The surface this nanobody covers on its target, a bacterial DUF6434 domain-containing protein, is mostly helical. It takes in one face of the C-terminal helix, the end of an earlier helix and the loop that follows it, and it mixes nonpolar side chains with charged ones. Every structure and every effect on binding described here comes from computation, and none has been measured.

Target sequence: MAGRITPMSMVMTMADKRDWHSDPITSDTLIDGGYKTTQNVRRFFKAQIGDHFKFDRAFMAWMKSRQGATMGDAVREWCAREAGK

Starting nanobody: ELQLVESGGGLVQAGGSLTVSCAASGFTSSTIWQGWSRQAPGKERELVAGILSTGNTYYADTVKGRFTISRDNAKNTLYLQMNSLKPEDTAMYYCARLDPDAVDPDTIKRYWGQGTQVTVSG

This is the structural model for those sequences.
């Protein structure tokens, strides 16, 4: 029973979702249900915005709620939020 | 001392084009981004276009394909070219700037101009 569904292909299927720790992120990358705020994500935002980029709690929450938006959309949202503060 | 001054607003017929400009003076530090927001009466301010220090540009979906942001570094001036204008584009257009604070570079300073009115009729 347990050995039947834990073959390497089953592990590969679970690992086939985007790895937010290591998979390359571009402006076209979609935020998915497995999204996590990782150092790879922070590097993406710093590359787009510059080293002054920082998450705050509200923007972290927005990222976690926005499946289907692109990472480019997220850059725009950060800019809008910072401008409005 | 630090100033952002918008200009180029006016009355234009639907389908027309207009360029608004933002002249910056007194700014000596790097910017994080520069952009344009707009606010129509009774509506919330909307960020319509921006350009990041990295050179990347972005646009709100409502203006994508019709508006183009650009910058002339020699004149220290930011532009927004607005084509195929619609009555719903009527708003006060504000130039905006996010810079690192000169004293504490981990702090972000926000600067806004006084705005230029764009009115689209017809």

Numbering runs sequentially along each chain, without an antibody scheme. In the starting model, the binder's CDR2 lies against target Q48, I49, R76 and C79, while CDR1 meets target H52, W78, C79 and A83. CDR3 stretches from target H52 and K54 across to E82 and K85, and the binder's framework residues L47 and W112 rest on the C-terminal helix.

The first mutant, V103D in CDR3, is predicted to bind about as well as the starting design. Neither valine nor aspartate makes a lasting contact with the target, which probably explains why the added charge matters so little. The starting design remains the baseline.

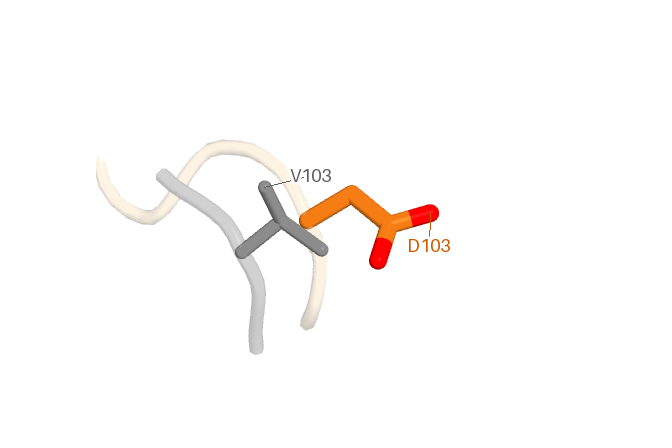
Close-up of V103D, with the old side chain in gray and the new one in orange; target residues, blue in these views, are too distant to appear here. Only one of the repeated predictions is pictured each time, with dashes for its possible hydrogen bonds; some don't hold up in repeat predictions, and the text doesn't count them.

W33M, in CDR1, is computed to be strongly favorable. The tryptophan lies against target C79 and A83, and methionine keeps only C79. Around it, however, binder L47 reaches target A83, binder L52 reaches C79 and binder T54 reaches I49, although the salt bridge from binder D106 to target K54 is lost. A slimmer, flexible, still nonpolar side chain may let its neighbors settle closer. W33M becomes the baseline.

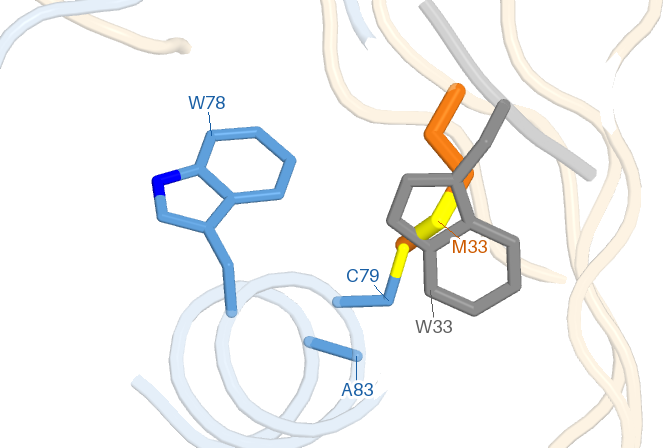
W33M beside target W78, C79 and A83.

With L52Y in CDR2, the nanobody is predicted to bind far worse than this baseline. The leucine spans target I49 and C79, linking the two helices. The mutant cannot be placed reliably on the target, so its contacts are unknown, but a long, rigid phenol may simply not fit there. Leucine stays.

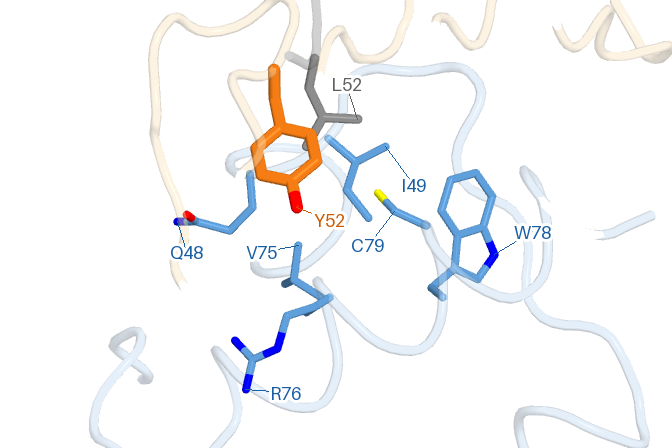
L52Y among target Q48, I49, V75 and C79.

The CDR1 replacement I32L is computed to be strongly unfavorable and is dropped. Isoleucine touches target H52 and W78, and leucine keeps both while adding target I49 and G50. The contacts do not explain the loss, but the result shows that even an exchange of isomers can be costly in the model.

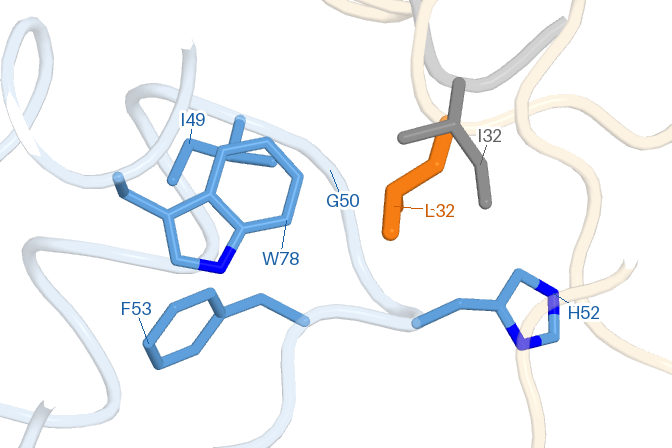
I32L with target I49, G50, H52 and W78.

M33R is predicted to bind much worse, so methionine is kept. Methionine rests on target C79, whereas the arginine mutant has no dependable binding geometry. Both side chains are long and flexible, which suggests that the trouble is bringing a charge into a largely nonpolar spot.

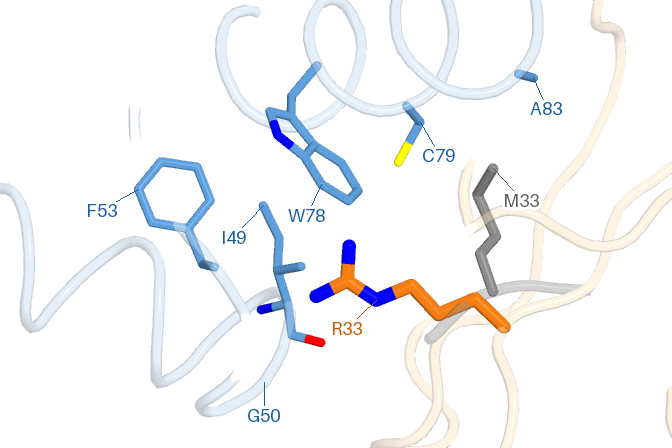
M33R overlaid on the baseline pose, near target I49, W78, C79 and A83.

In CDR2, Y58F is predicted to bind better. Tyrosine lies against target R76 and C79, and without its hydroxyl the ring also reaches target V75. Binder L47 gains a backbone hydrogen bond to target R76 while leaving A83, binder L52 moves from target I49 to Q48 and V75, and binder I32 loses target W78. The likely reading is that a wholly nonpolar ring seats better on this helix. The baseline is now W33M/Y58F.

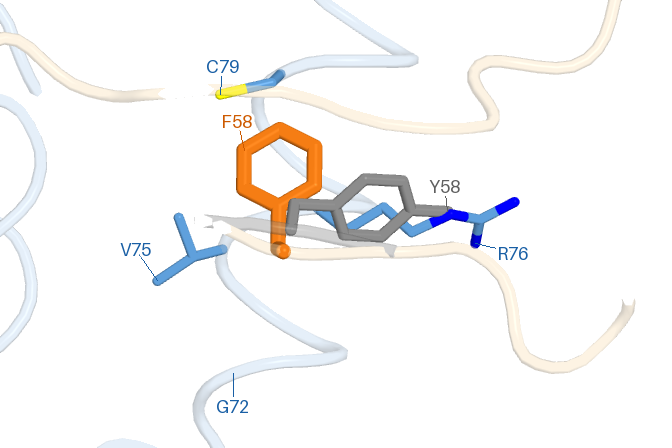
Y58F near target G72, V75, R76 and C79, with the earlier binder overlaid on the new pose.

Enlarging that ring with F58W is computed to be unfavorable. Tryptophan holds on to target R76 and C79 but loses V75, as does binder L52, and binder L98 comes off target C79. New contacts from binder I32 to target W78 and from binder T54 to target Q48 apparently do not compensate. The indole may be too broad to sit as the phenyl ring does, and F58 is retained.

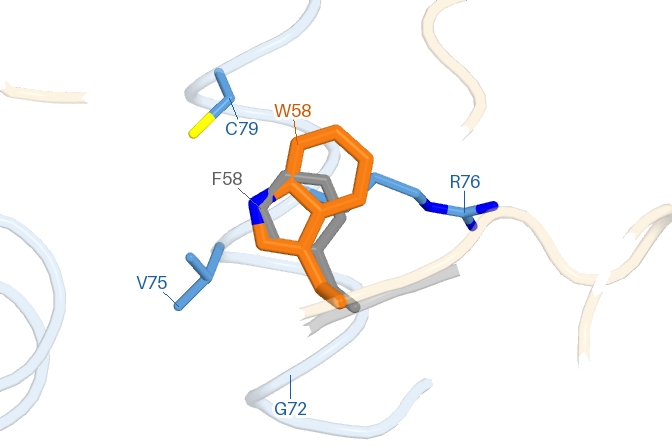
F58W against target G72, V75, R76 and C79.

The CDR3 mutant L98G is predicted to bind far worse and is set aside. In the baseline, the leucine covers target C79, E82 and A83, near the end of the C-terminal helix. No trustworthy complex emerges with glycine, which removes that nonpolar cover and may also loosen the base of the loop.

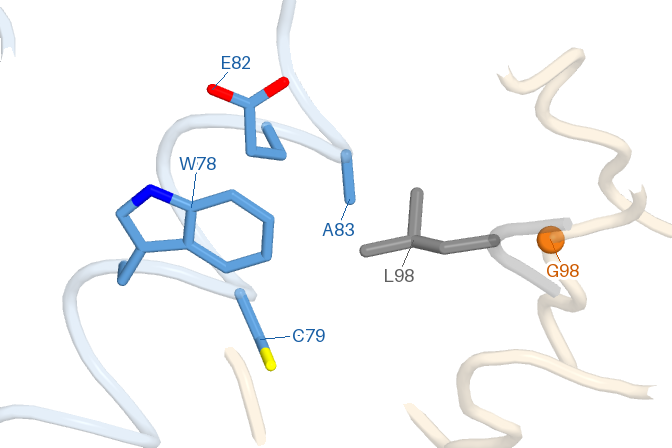
L98G superimposed on the baseline pose, with target W78, C79, E82 and A83.

Further along CDR3, P105N is computed to be neutral. Proline makes a backbone hydrogen bond to target H52. Asparagine keeps it, and its side chain both hydrogen-bonds to the histidine and rests against it. Such a bond may do little more than replace one to water, which would explain the lack of gain. The baseline is unchanged.

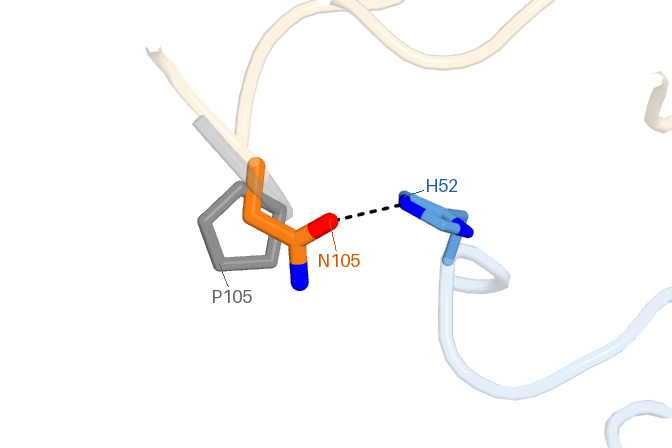
P105N next to target H52.

For F58D, binding is predicted to be much worse, and the replacement is discarded. Phenylalanine covers target V75, R76 and C79, while the aspartate mutant finds no well-defined placement. Pairing with target R76 might look attractive, but a small carboxylate is probably a poor substitute for a ring lying on nonpolar atoms, and target D73 is nearby too.

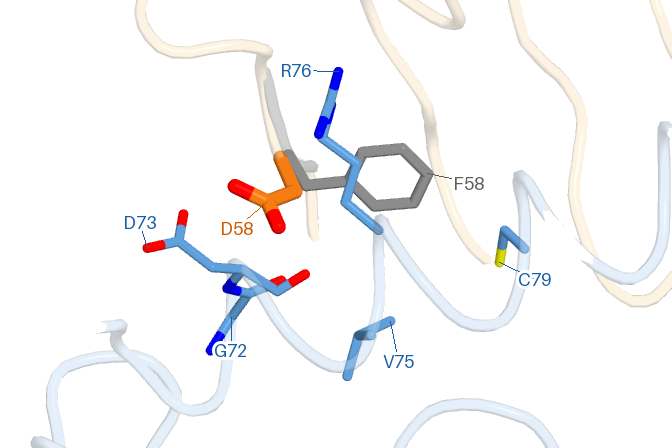
F58D laid over the baseline pose, near target D73, V75, R76 and C79.

Trimming a CDR2 side chain with L52A is computed to be strongly unfavorable. Leucine now touches target Q48 and V75, whereas alanine touches only I49. Binder T54 and N56 gain hydrogen bonds to the target backbone around A47 and Q48, but N56 loses its original bond to Q48, and binder L98 leaves target C79. The rearranged polar contacts seem unable to replace the leucine's bulk, so L52 is kept.

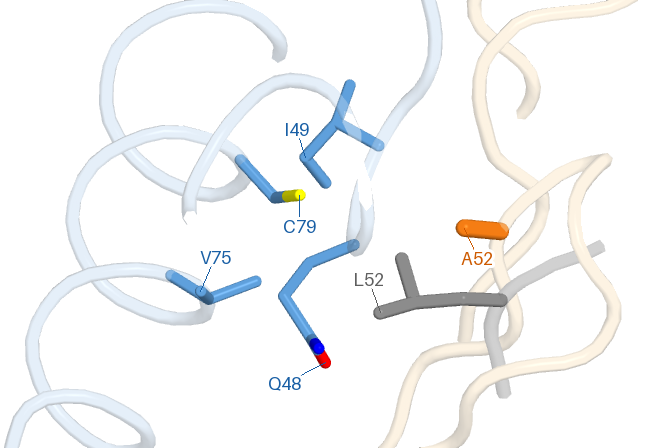
L52A with target Q48, I49, V75 and C79.

F58L is predicted to bind worse and is not carried forward. Leucine still meets target R76 and C79 but misses V75. Binder L47 loses its backbone hydrogen bond to target R76, binder L52 slips from target Q48 and V75 back to I49, and binder S53 and T54 bond to the target backbone. Nonpolar character alone appears insufficient: of the side chains tried at binder position 58, only phenylalanine is seen to reach target V75.

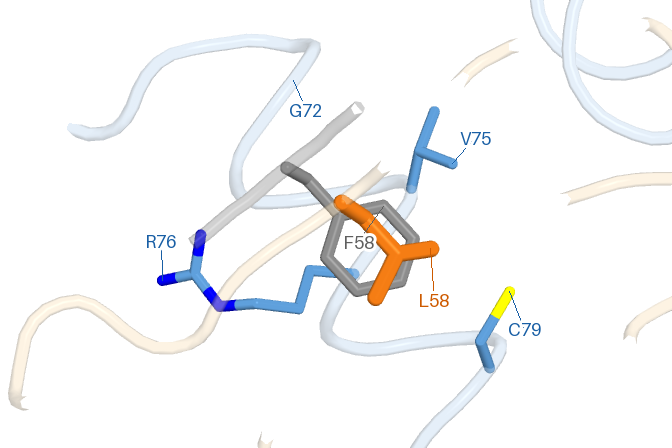
F58L beside target G72, V75, R76 and C79.

In CDR3, L98F is computed to be highly unfavorable, and leucine stays. Its fit against target C79, E82 and A83 gives way to a complex too uncertain to read. Since glycine also fares badly, the site probably calls for a side chain close to leucine in size and shape.

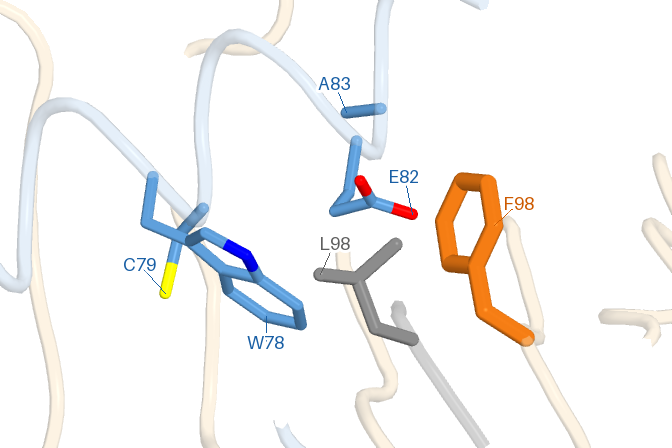
L98F with target W78, C79, E82 and A83.

The mutant L52D is predicted to bind far worse and is dropped. The baseline leucine rests on target Q48 and V75, but no reliable contacts can be assigned to aspartate. It branches much as leucine does, yet it is shorter and charged, and stripping its water next to a valine is likely to be expensive.

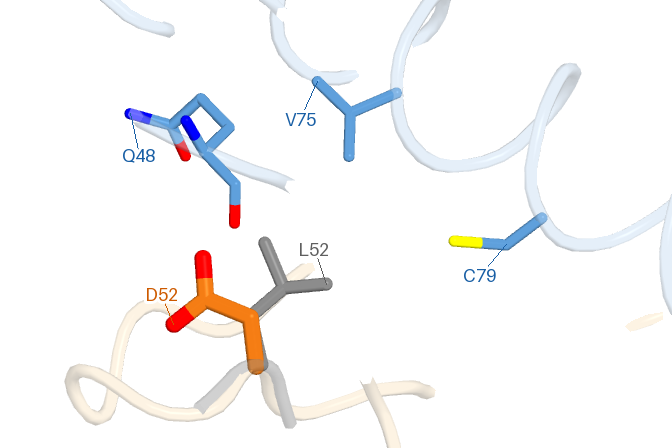
L52D overlaid on the baseline pose, beside target Q48, V75 and C79.

P100E, in CDR3, leaves predicted binding essentially unchanged. Glutamate lies against target H52 just as proline does. Binder P105 loses its backbone hydrogen bond to that histidine and binder L98 loses target C79, with no evident net cost. The position may be exposed enough to keep a charge solvated. The baseline keeps its proline.

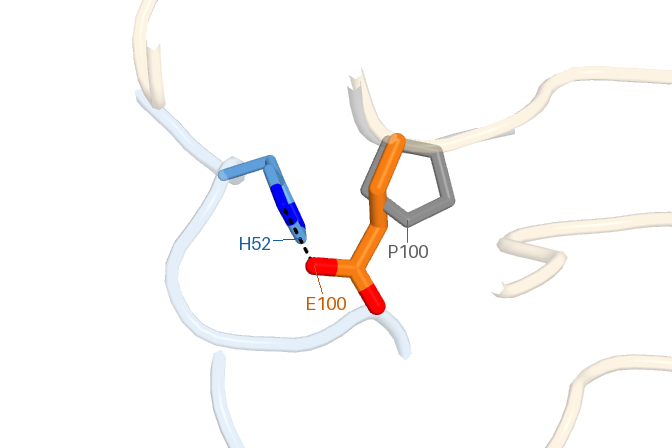
P100E alongside target H52.

At the same position, P100L is computed to be neutral and is not adopted. Leucine also touches target H52, and the backbone hydrogen bond from binder P105 again disappears. With cyclic, acidic and aliphatic residues faring alike, this contact seems to depend little on side-chain chemistry.

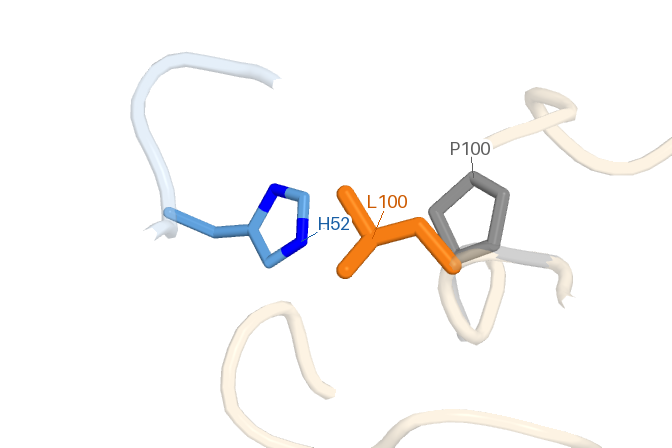
P100L next to target H52.

Back in CDR2, L52Q is predicted to bind much worse, so the baseline stands. Where leucine meets target Q48 and V75, the glutamine mutant yields no convincing arrangement. Glutamine is uncharged and similar in size to leucine, so together with tyrosine, alanine and aspartate it suggests that the position needs both a suitable volume and a nonpolar surface.

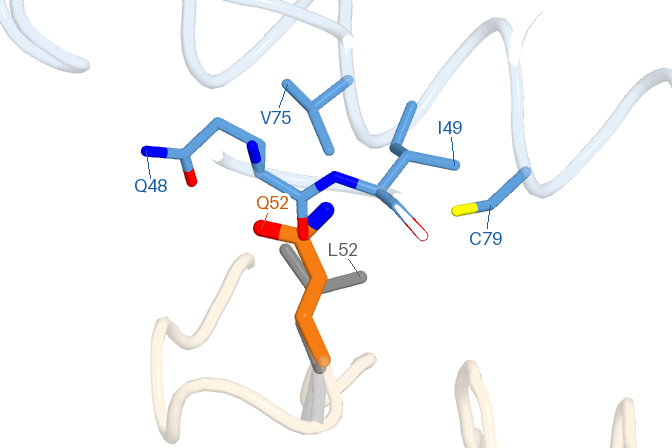
L52Q superimposed on the baseline pose, among target Q48, I49, V75 and C79.

The best design overall is W33M/Y58F, which is predicted to bind far better than the starting nanobody and has a confidently modelled interface.

Final sequence: ELQLVESGGGLVQAGGSLTVSCAASGFTSSTIMQGWSRQAPGKERELVAGILSTGNTFYADTVKGRFTISRDNAKNTLYLQMNSLKPEDTAMYYCARLDPDAVDPDTIKRYWGQGTQVTVSG

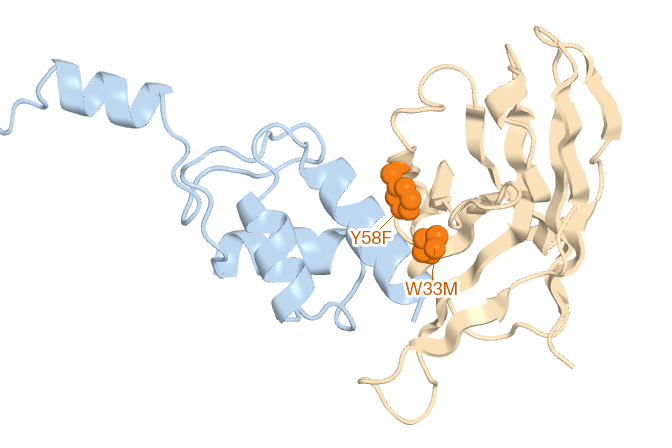
The whole final complex, with the target in pale blue, the binder in pale orange and the W33M and Y58F side chains as orange spheres.

What the predictions favor against this target is closely fitted nonpolar coverage of its C-terminal helix, from V75 through C79 to A83. On the binder, that means a flexible methionine at 33 against target C79, a leucine at 52 against target Q48 and V75, a plain phenyl ring at 58 across target V75, R76 and C79, and a leucine at 98 over target C79, E82 and A83. Binder position 32, beside target I49 and H52, strongly prefers isoleucine to leucine. The final model also has salt bridges from binder R110 to target E82 and, once again, from binder D106 to target K54, though no mutant changes those binder residues to test their worth.

The predictions argue against charge at binder positions 33, 52 and 58, against a polar amide at 52, and against either shrinking or enlarging the side chains at 52, 58 and 98. Tryptophan is less suitable than methionine at 33 or phenylalanine at 58. Binder positions 100, 103 and 105 tolerate the replacements tried but gain nothing from them, so the fit on the helix appears to matter more than extra contacts around target H52.